Nanobody variants against V-type ATP synthase subunit F

The target is bacterial V-type ATP synthase subunit F: MARLIVITDPDTALGFRLAGVEATEVTDRGEAAERLIALLRAREAGIVIYNEEYLSAVPERNRTAMEESLTPIFFAIPVARAAPLGAPREEYLARLLRRAIGYQLKIKR

The starting nanobody binder, numbered sequentially like the target, is: QVQLVESGGGLVRTGGSLRLSCAASGSSFNLYRMKWYRQAPGLQREWIATIGRLAKNKYASSVEGRFTGSRENEETVYLYLNNLEPEDTAVYYCEVYDKLSKESYWGQGTQVTVSS

In silico complex, binder last:
Amino acid sequence: MARLIVITDPDTALGFRLAGVEATEVTDRGEAAERLIALLRAREAGIVIYNEEYLSAVPERNRTAMEESLTPIFFAIPVARAAPLGAPREEYLARLLRRAIGYQLKIKR
Amino acid sequence: QVQLVESGGGLVRTGGSLRLSCAASGSSFNLYRMKWYRQAPGLQREWIATIGRLAKNKYASSVEGRFTGSRENEETVYLYLNNLEPEDTAVYYCEVYDKLSKESYWGQGTQVTVSS
């Protein structure tokens, strides 16, 4: 079973929890970067959704590895900008979550 | 699932500049890497640029220093073509790999023509 992990700010984490998805709150970018790198090295999660702002604390070599990784697949939650079609951030997050959950369900028996 | 549309091609003189764009539509939240290719008449399609979301852009030696890519958002990337030469005449294509579906998607291409 592909494991879905969400690491994000407190307000966004609350939104995921209300949708029934476990989420870890992180406010310190350095701590977030360490968690992302650990998940990259462990290669055990299926999907990791994380706050895009954490990338500023991730070294370039690790960013490259994250971009290429298939186990886990890293999905950034974009900062406050709406999608190009004007959709609210909440709608973008809902669609991202549906794709991630659909991926999890696809690999279940 | 992902539809890609290139645009911005056209006719320019040697030394001119163009901006190409590649816009994804549908369920295209996963533009982790987009690649630009080109195909001149009678030649094989050639990779020219990789536009990263997390990592730095990469360029083929034939265009490095003249072409610059940028990401507008999760669904659109640009390729700025500067100091164009007749040898740059080609159909330019974008390609994206969707890690969830494990499929590549291609646009239909945009024509760039550089006159002497």
């Amino acid at each position: 079973m592909a494991r879905l992990i969400v690491i994000t700010d407190p307000d966004t984490a609350l939104g995921f929890r209300l949708a029934g998805v476990e989420a870890t709150e992180v406010t310190d970018r350095g701590e977030a970067a360490e968690r992302l790198i650990a998940l990259l090295r462990a290669r055990e999660a299926g999907i990791v959704i994380y706050n895009e702002e954490y990338l500023s604390a991730v070294p370039e070599r690790n960013r490259t590895a994250m971009e290429e990784s298939l186990t886990p697949i890293f999905f950034a939650i974009p900062v406050a900008r709406a999608a190009p079609l004007g959709a609210p951030r909440e709608e973008y997050l809902a669609r991202l979550l549906r794709r991630a959950i659909g991926y999890q369900l696809k690999i279940k028996r | 699932q992902v539809q890609l549309v290139e645009s911005g091609g056209g006719l320019v003189r040697t030394g001119g500049s163009l901006r190409l764009s590649c816009a994804a539509s549908g369920s295209s939240f996963n533009l982790y890497r987009m690649k630009w290719y080109r195909q001149a008449p009678g030649l094989q399609r050639e990779w020219i640029a990789t536009i990263g979301r997390l990592a730095k852009n990469k360029y083929a030696s034939s265009v490095e220093g003249r072409f610059t890519g940028s990401r507008e958002n999760e669904e659109t990337v640009y390729l700025y073509l500067n100091n164009l030469e007749p040898e740059d005449t080609a159909v330019y294509y974008c390609e994206v790999y969707d890690k969830l579906s494990k499929e590549s998607y291609w646009g239909q291409g945009t024509q760039v023509t550089v006159s002497s």

Every structure and binding outcome here is a computational prediction, not a measurement.

Can you tell whether S to T at binder position 27 (CDR1), A to F at 55 (CDR2) and D to E at 98 (CDR3) improve or worsen predicted binding? They worsen it greatly, so the starting design remains the template, the best design so far. In the template, A55 lies against target T64 and D98 forms a salt bridge with target R99. The variant cannot be placed reliably; a bulky ring at 55 may not fit.

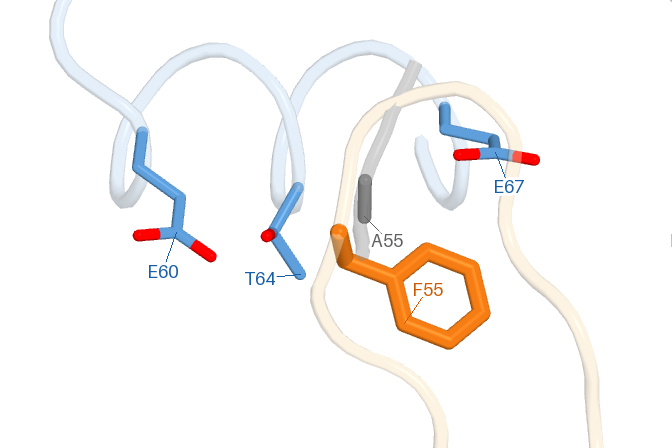
A to F at 55 near target E60, T64 and E67, with the old side chain gray, the new one orange and target residues blue. Only one of the repeated predictions is pictured each time, with dashes for its possible hydrogen bonds; the text follows the consensus of the predictions, so the two can differ.

True or false: with Y to S at position 32 (CDR1), and D to G at 98 and L to K at 100 (CDR3), predicted binding falls below the template's. True, by a wide margin, and no dependable pose emerges. The substitutions remove a ring that meets target F74 and F75, remove the salt bridge to target R99, and put a positive charge where leucine touches target F75, R99 and Y103. Any could be responsible.

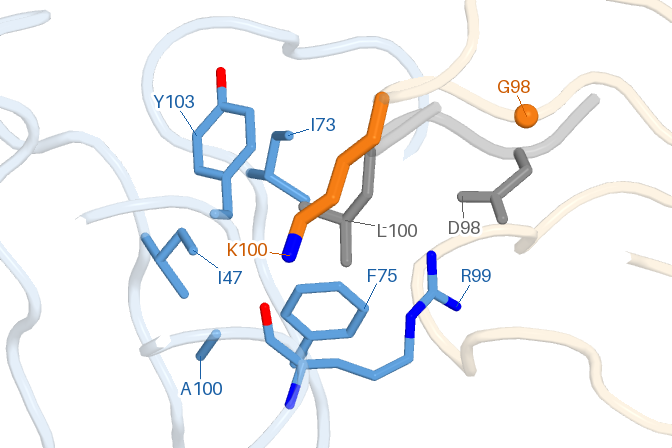
L to K at 100 and D to G at 98, laid onto the template's pose near target F75, R99 and Y103.

What is the expected affinity change for R to N at position 33 (CDR1) with R to T at 53 (CDR2)? A decrease. Both new side chains hydrogen-bond to target E67, but the salt bridge from binder R53 to target E52 disappears, and binder Y32 loses hold of target F74. The new bonds apparently do not compensate.

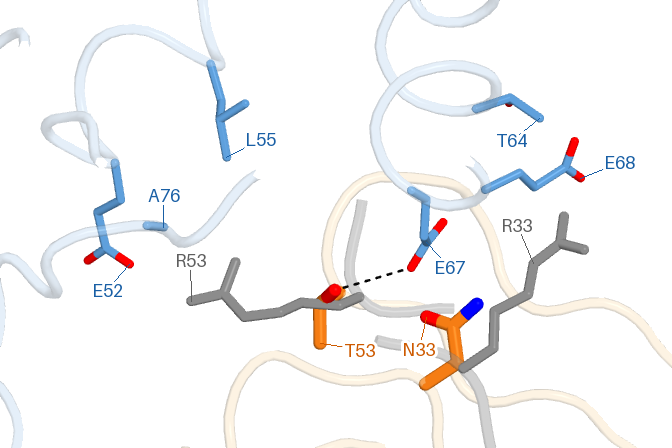
R to T at 53 and R to N at 33 near target E52, E67 and E68.

If R to H at position 53 and K to H at 99 (CDR3) went into the binder, would the modelled complex be more or less stable? Much less stable, with no trustworthy pose. The template's K99 hydrogen-bonds to the backbone of target M66, E67 and S69. Histidine, shorter and mostly uncharged, probably replaces neither this lysine nor the salt-bridging arginine.

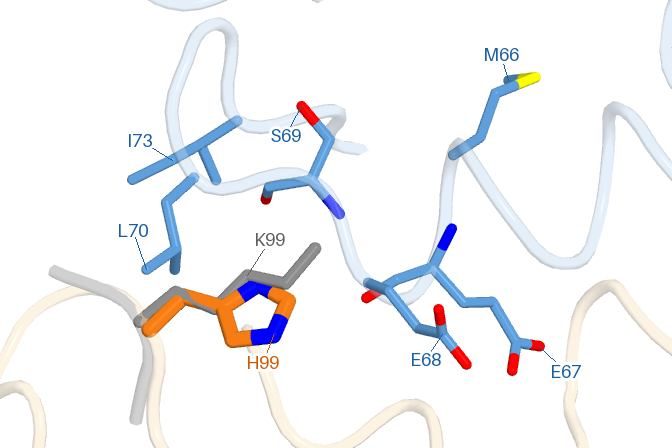
K to H at 99 near target M66, E67, S69 and L70.

Do R to L at position 53 and S to N at 101 (CDR3) improve or worsen predicted binding? They worsen it sharply, and the binder's placement becomes uncertain. Binder S101 only grazes target R99, so suspicion falls on the leucine, which cannot pair with the charge of target E52.

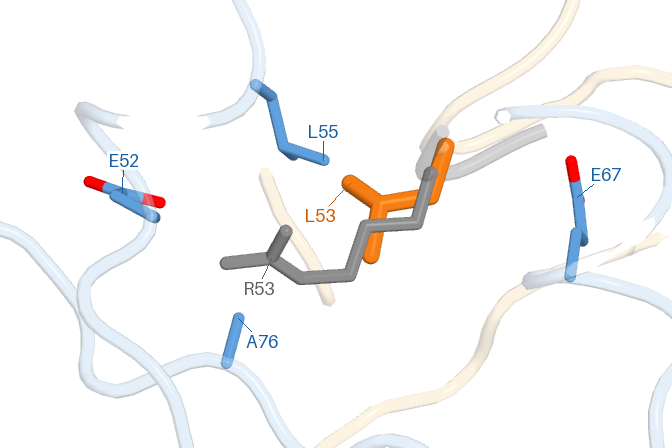
R to L at 53 near target E52, L55, E67 and A76.

True or false: with S to K at position 27, R to S at 33 and R to A at 53, the binder is predicted to bind less well than the template. True. Binder S27 has no lasting contact, while the two arginines meet target E67 and E52. Losing both beside this acidic surface plausibly hurts, though there is no reliable pose to inspect.

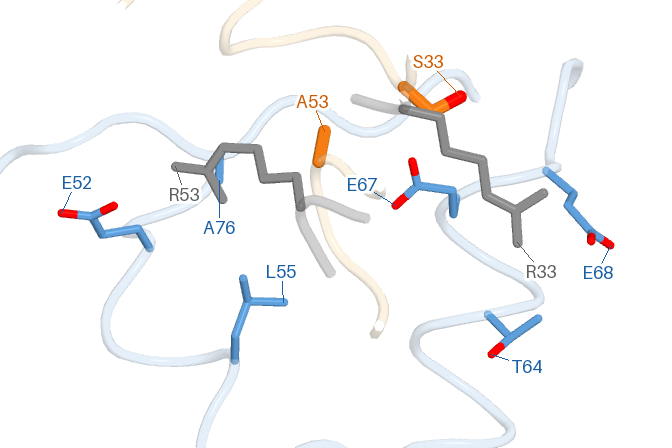
R to A at 53 and R to S at 33 near target E52, E67 and E68.

How is affinity expected to change with N to G at position 30 (CDR1) and K to R at 102 (CDR3)? It increases, and this variant becomes the template. Binder K102 has no consistent partner, whereas arginine, with its broad hydrogen-bonding tip, bonds to target Y103 and rests on L70. Glycine gives up asparagine's contact with target F75, and binder F29 leaves target Y92. The arginine looks the likelier contributor, though glycine may ease the loop's shape.

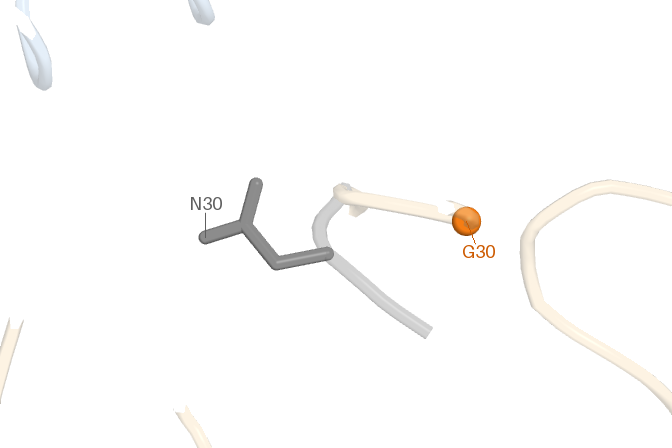
N to G at 30, with the old binder laid onto the new pose and no target residue close enough to draw.

With G to Y at position 52 and L to H at 54, both in CDR2, would the modelled complex be more or less stable? More stable, so both substitutions enter the template. Where glycine scarcely reaches target E67, tyrosine covers T64, E67 and E68 and hydrogen-bonds to E68. Histidine keeps leucine's contact with target L55 and its backbone bond to E67, and gains A76, but loses M66 and the bond to R63. Binder K58 also gains a salt bridge to target E68, so broader coverage of this helix may explain the improvement.

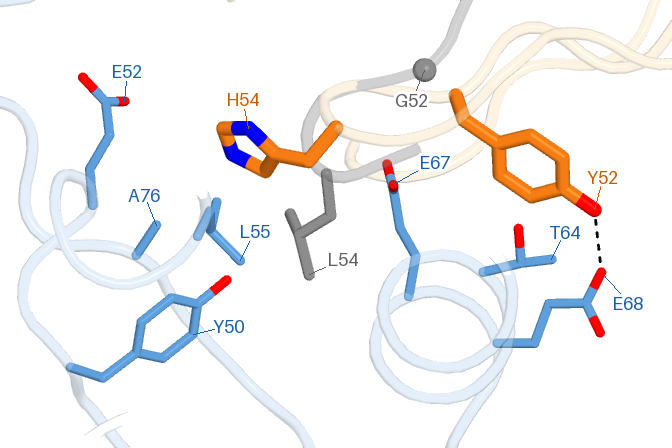
L to H at 54 and G to Y at 52 near target L55, T64, E67, E68 and A76.

Can you tell whether Y to G at position 52 and R to K at 102 improve or worsen predicted binding? They worsen it. Glycine surrenders the tyrosine's hold on target T64, E67 and E68. Lysine only brushes target Y103, where arginine bonds to both Y103 and the L70 backbone. New hydrogen bonds elsewhere do not seem to cover these losses.

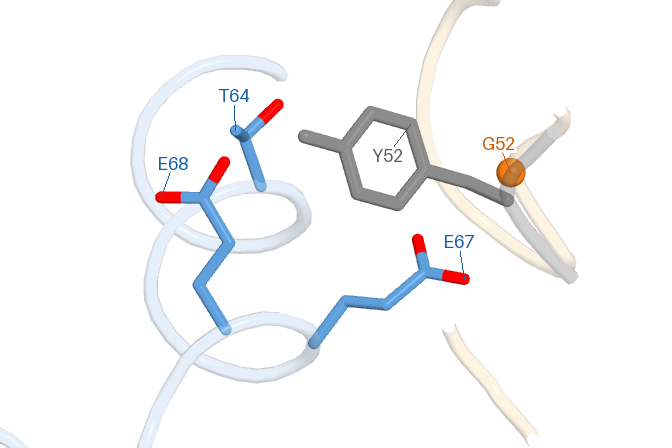
Y to G at 52 near target T64, E67 and E68.

True or false: Y to G at position 52 with A to S at 55 leaves predicted binding weaker than the template's. True. Serine gains hydrogen bonds to target E67 but loses alanine's contact with R63, and the tyrosine's contacts vanish again. Two declines sharing this glycine suggest that position 52 benefits from a side chain.

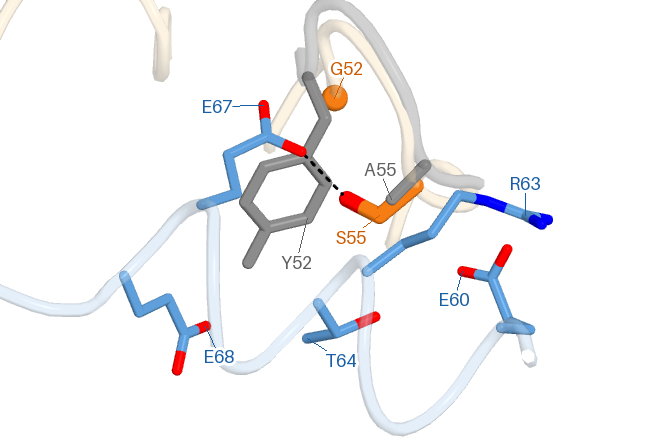
A to S at 55 and Y to G at 52 near target R63, T64, E67 and E68.

What is the expected affinity change for K to P at position 99 with S to N at 104, near the end of CDR3? A decrease. Proline still touches target I73 but loses L70 and, having no hydrogen-bond donor, lysine's bond to the E67 backbone. Binder R102 also loses its bond to target L70. Neither residue at 104 makes steady contact, which points toward the proline.

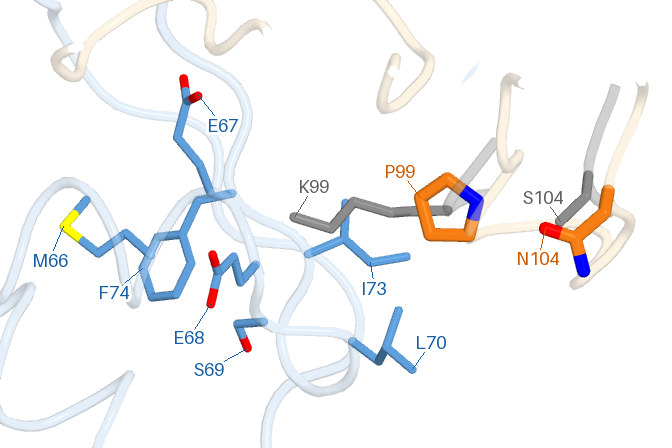
K to P at 99 and S to N at 104 near target E67, L70 and I73.

If F to I at position 29 (CDR1), Y to S at 52 and H to F at 54 went in, would the modelled complex be more or less stable? More stable, and all three join the template. Isoleucine keeps phenylalanine's contacts with target Y92 and R95 and adds F75, L96 and R99, suggesting that a branched side chain fits this largely hydrophobic patch better. Binder F54 retains target L55 and A76, adds contact with E52 and E67, and restores the backbone bond to R63. Serine hydrogen-bonds to target E67, and its smaller size may be what lets binder R33 form a salt bridge with target E68.

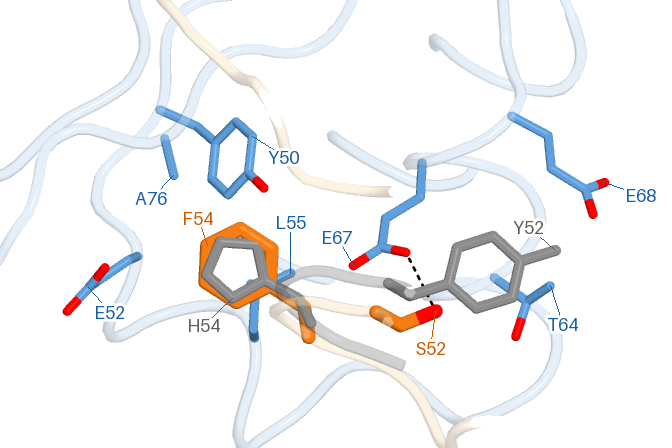
H to F at 54 and Y to S at 52 near target E52, L55, E67, E68 and A76.

Do G to A at position 30, Y to F at 32 and R to W at 53 improve or worsen predicted binding? They worsen it greatly. Neither A30 nor F32 holds the target, whereas the template's Y32 touches target E67 and F75 and hydrogen-bonds to the A76 backbone. Tryptophan rests on target A76 but loses arginine's bonds to E52 and E67. These polar anchors probably help seat both loops.

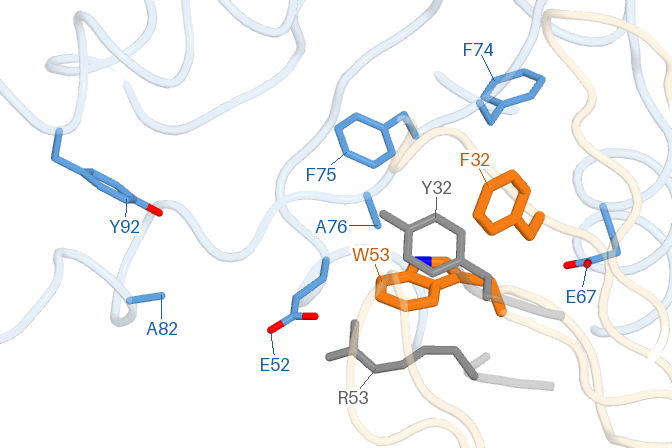
R to W at 53 and Y to F at 32 near target E52, E67, F75 and A76.

True or false: with F to N at position 54 and L to F at 100, the binder is predicted to hold the target less well than the template does. True, far less well. Small, polar asparagine keeps only target L55 and loses the backbone bonds to R63 and E67. Binder F100 retains leucine's contacts and adds target I73, so position 54 is the more evident cause.

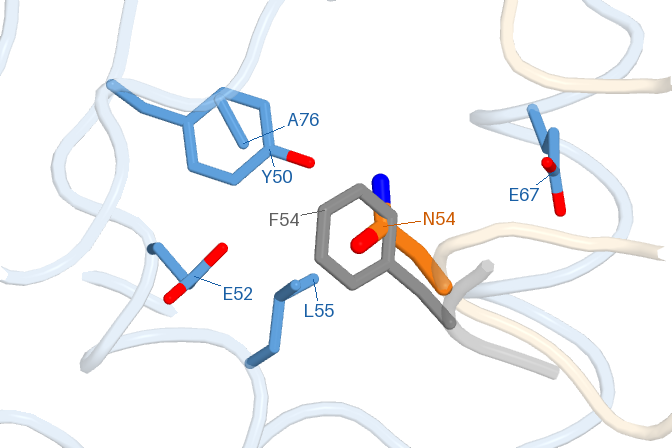
F to N at 54 near target E52, L55, E67 and A76.

What happens to expected affinity with Y to D at position 32 and A to G at 55? It decreases. Aspartate loses target F75 and the bond to A76, and sets a negative charge against target E67, which probably repels it. Glycine gives up alanine's snug contact with target R63 and T64.

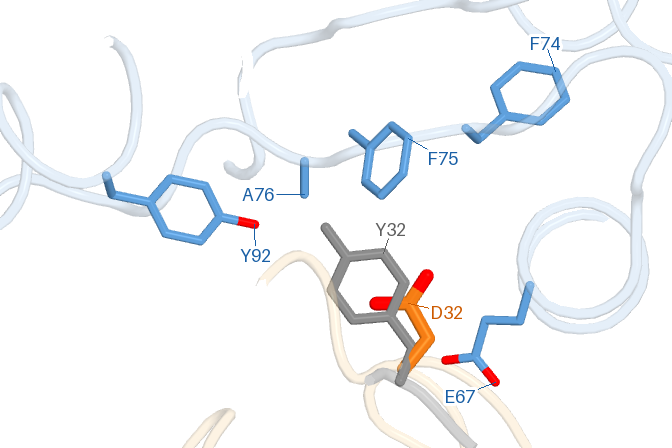
Y to D at 32 near target E67, F75 and A76.

Would G to D at position 30 and Y to F at 97 (CDR3) make the modelled complex more or less stable? Less stable. Aspartate presses on target F75, which glycine only skims, and a charge may sit poorly against that ring. Either residue at 97 hardly reaches target L70. Meanwhile, binder I29 loses target R95, and the binder's framework residue E74 loses target Y92.

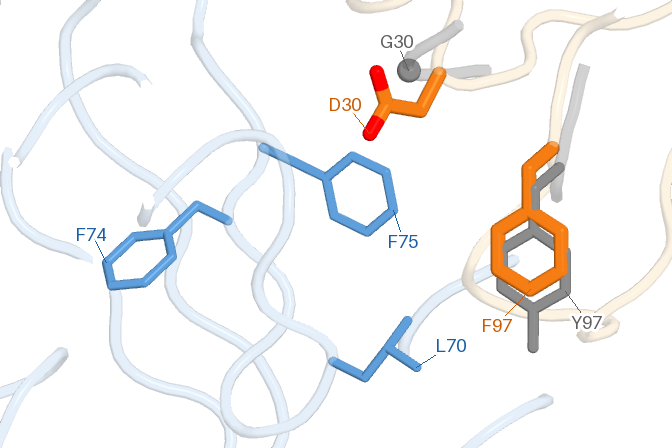
G to D at 30 and Y to F at 97 near target L70, F74 and F75.

The best design overall carries I29, G30, S52, F54 and R102. It has a confidently modelled interface and is predicted to bind far better than the starting nanobody: QVQLVESGGGLVRTGGSLRLSCAASGSSIGLYRMKWYRQAPGLQREWIATISRFAKNKYASSVEGRFTGSRENEETVYLYLNNLEPEDTAVYYCEVYDKLSRESYWGQGTQVTVSS

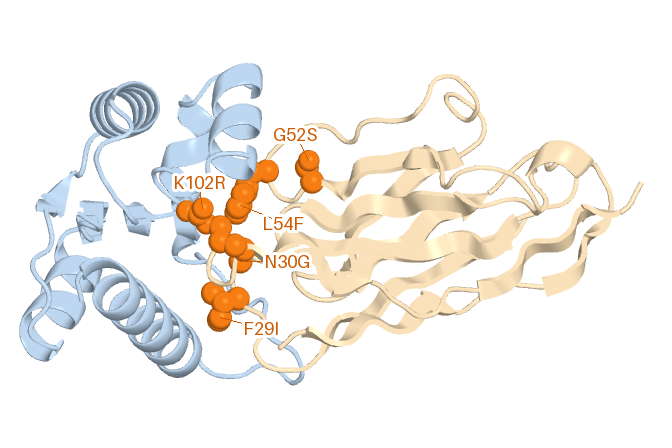
The final complex, with the target pale blue, the binder pale orange and side chains that differ from the start as orange spheres.

Because substitutions always come in groups, preferences at single positions are inferences. Along the target's acidic surface of E52, E67 and E68, the predictions favor binder arginines at 33 and 53, a hydrogen-bonding side chain such as serine at 52, a large, preferably hydrophobic residue at 54 beside target L55 and A76, and alanine at 55. Against target F75, Y92, L96 and Y103, they favor nonpolar I29 and L100, with glycine at 30 and Y32 supplying both a ring and a hydrogen bond. Binder K99 and R102 offer long hydrogen-bond donors to the target's backbone at E67 and S69 and to its Y103, respectively.

The predictions disfavor replacing binder R53, Y32, D98 or K99, since every variant that does so fares worse. They also argue against glycine at binder position 52, a small polar residue at 54, and acidic residues at 30 or 32.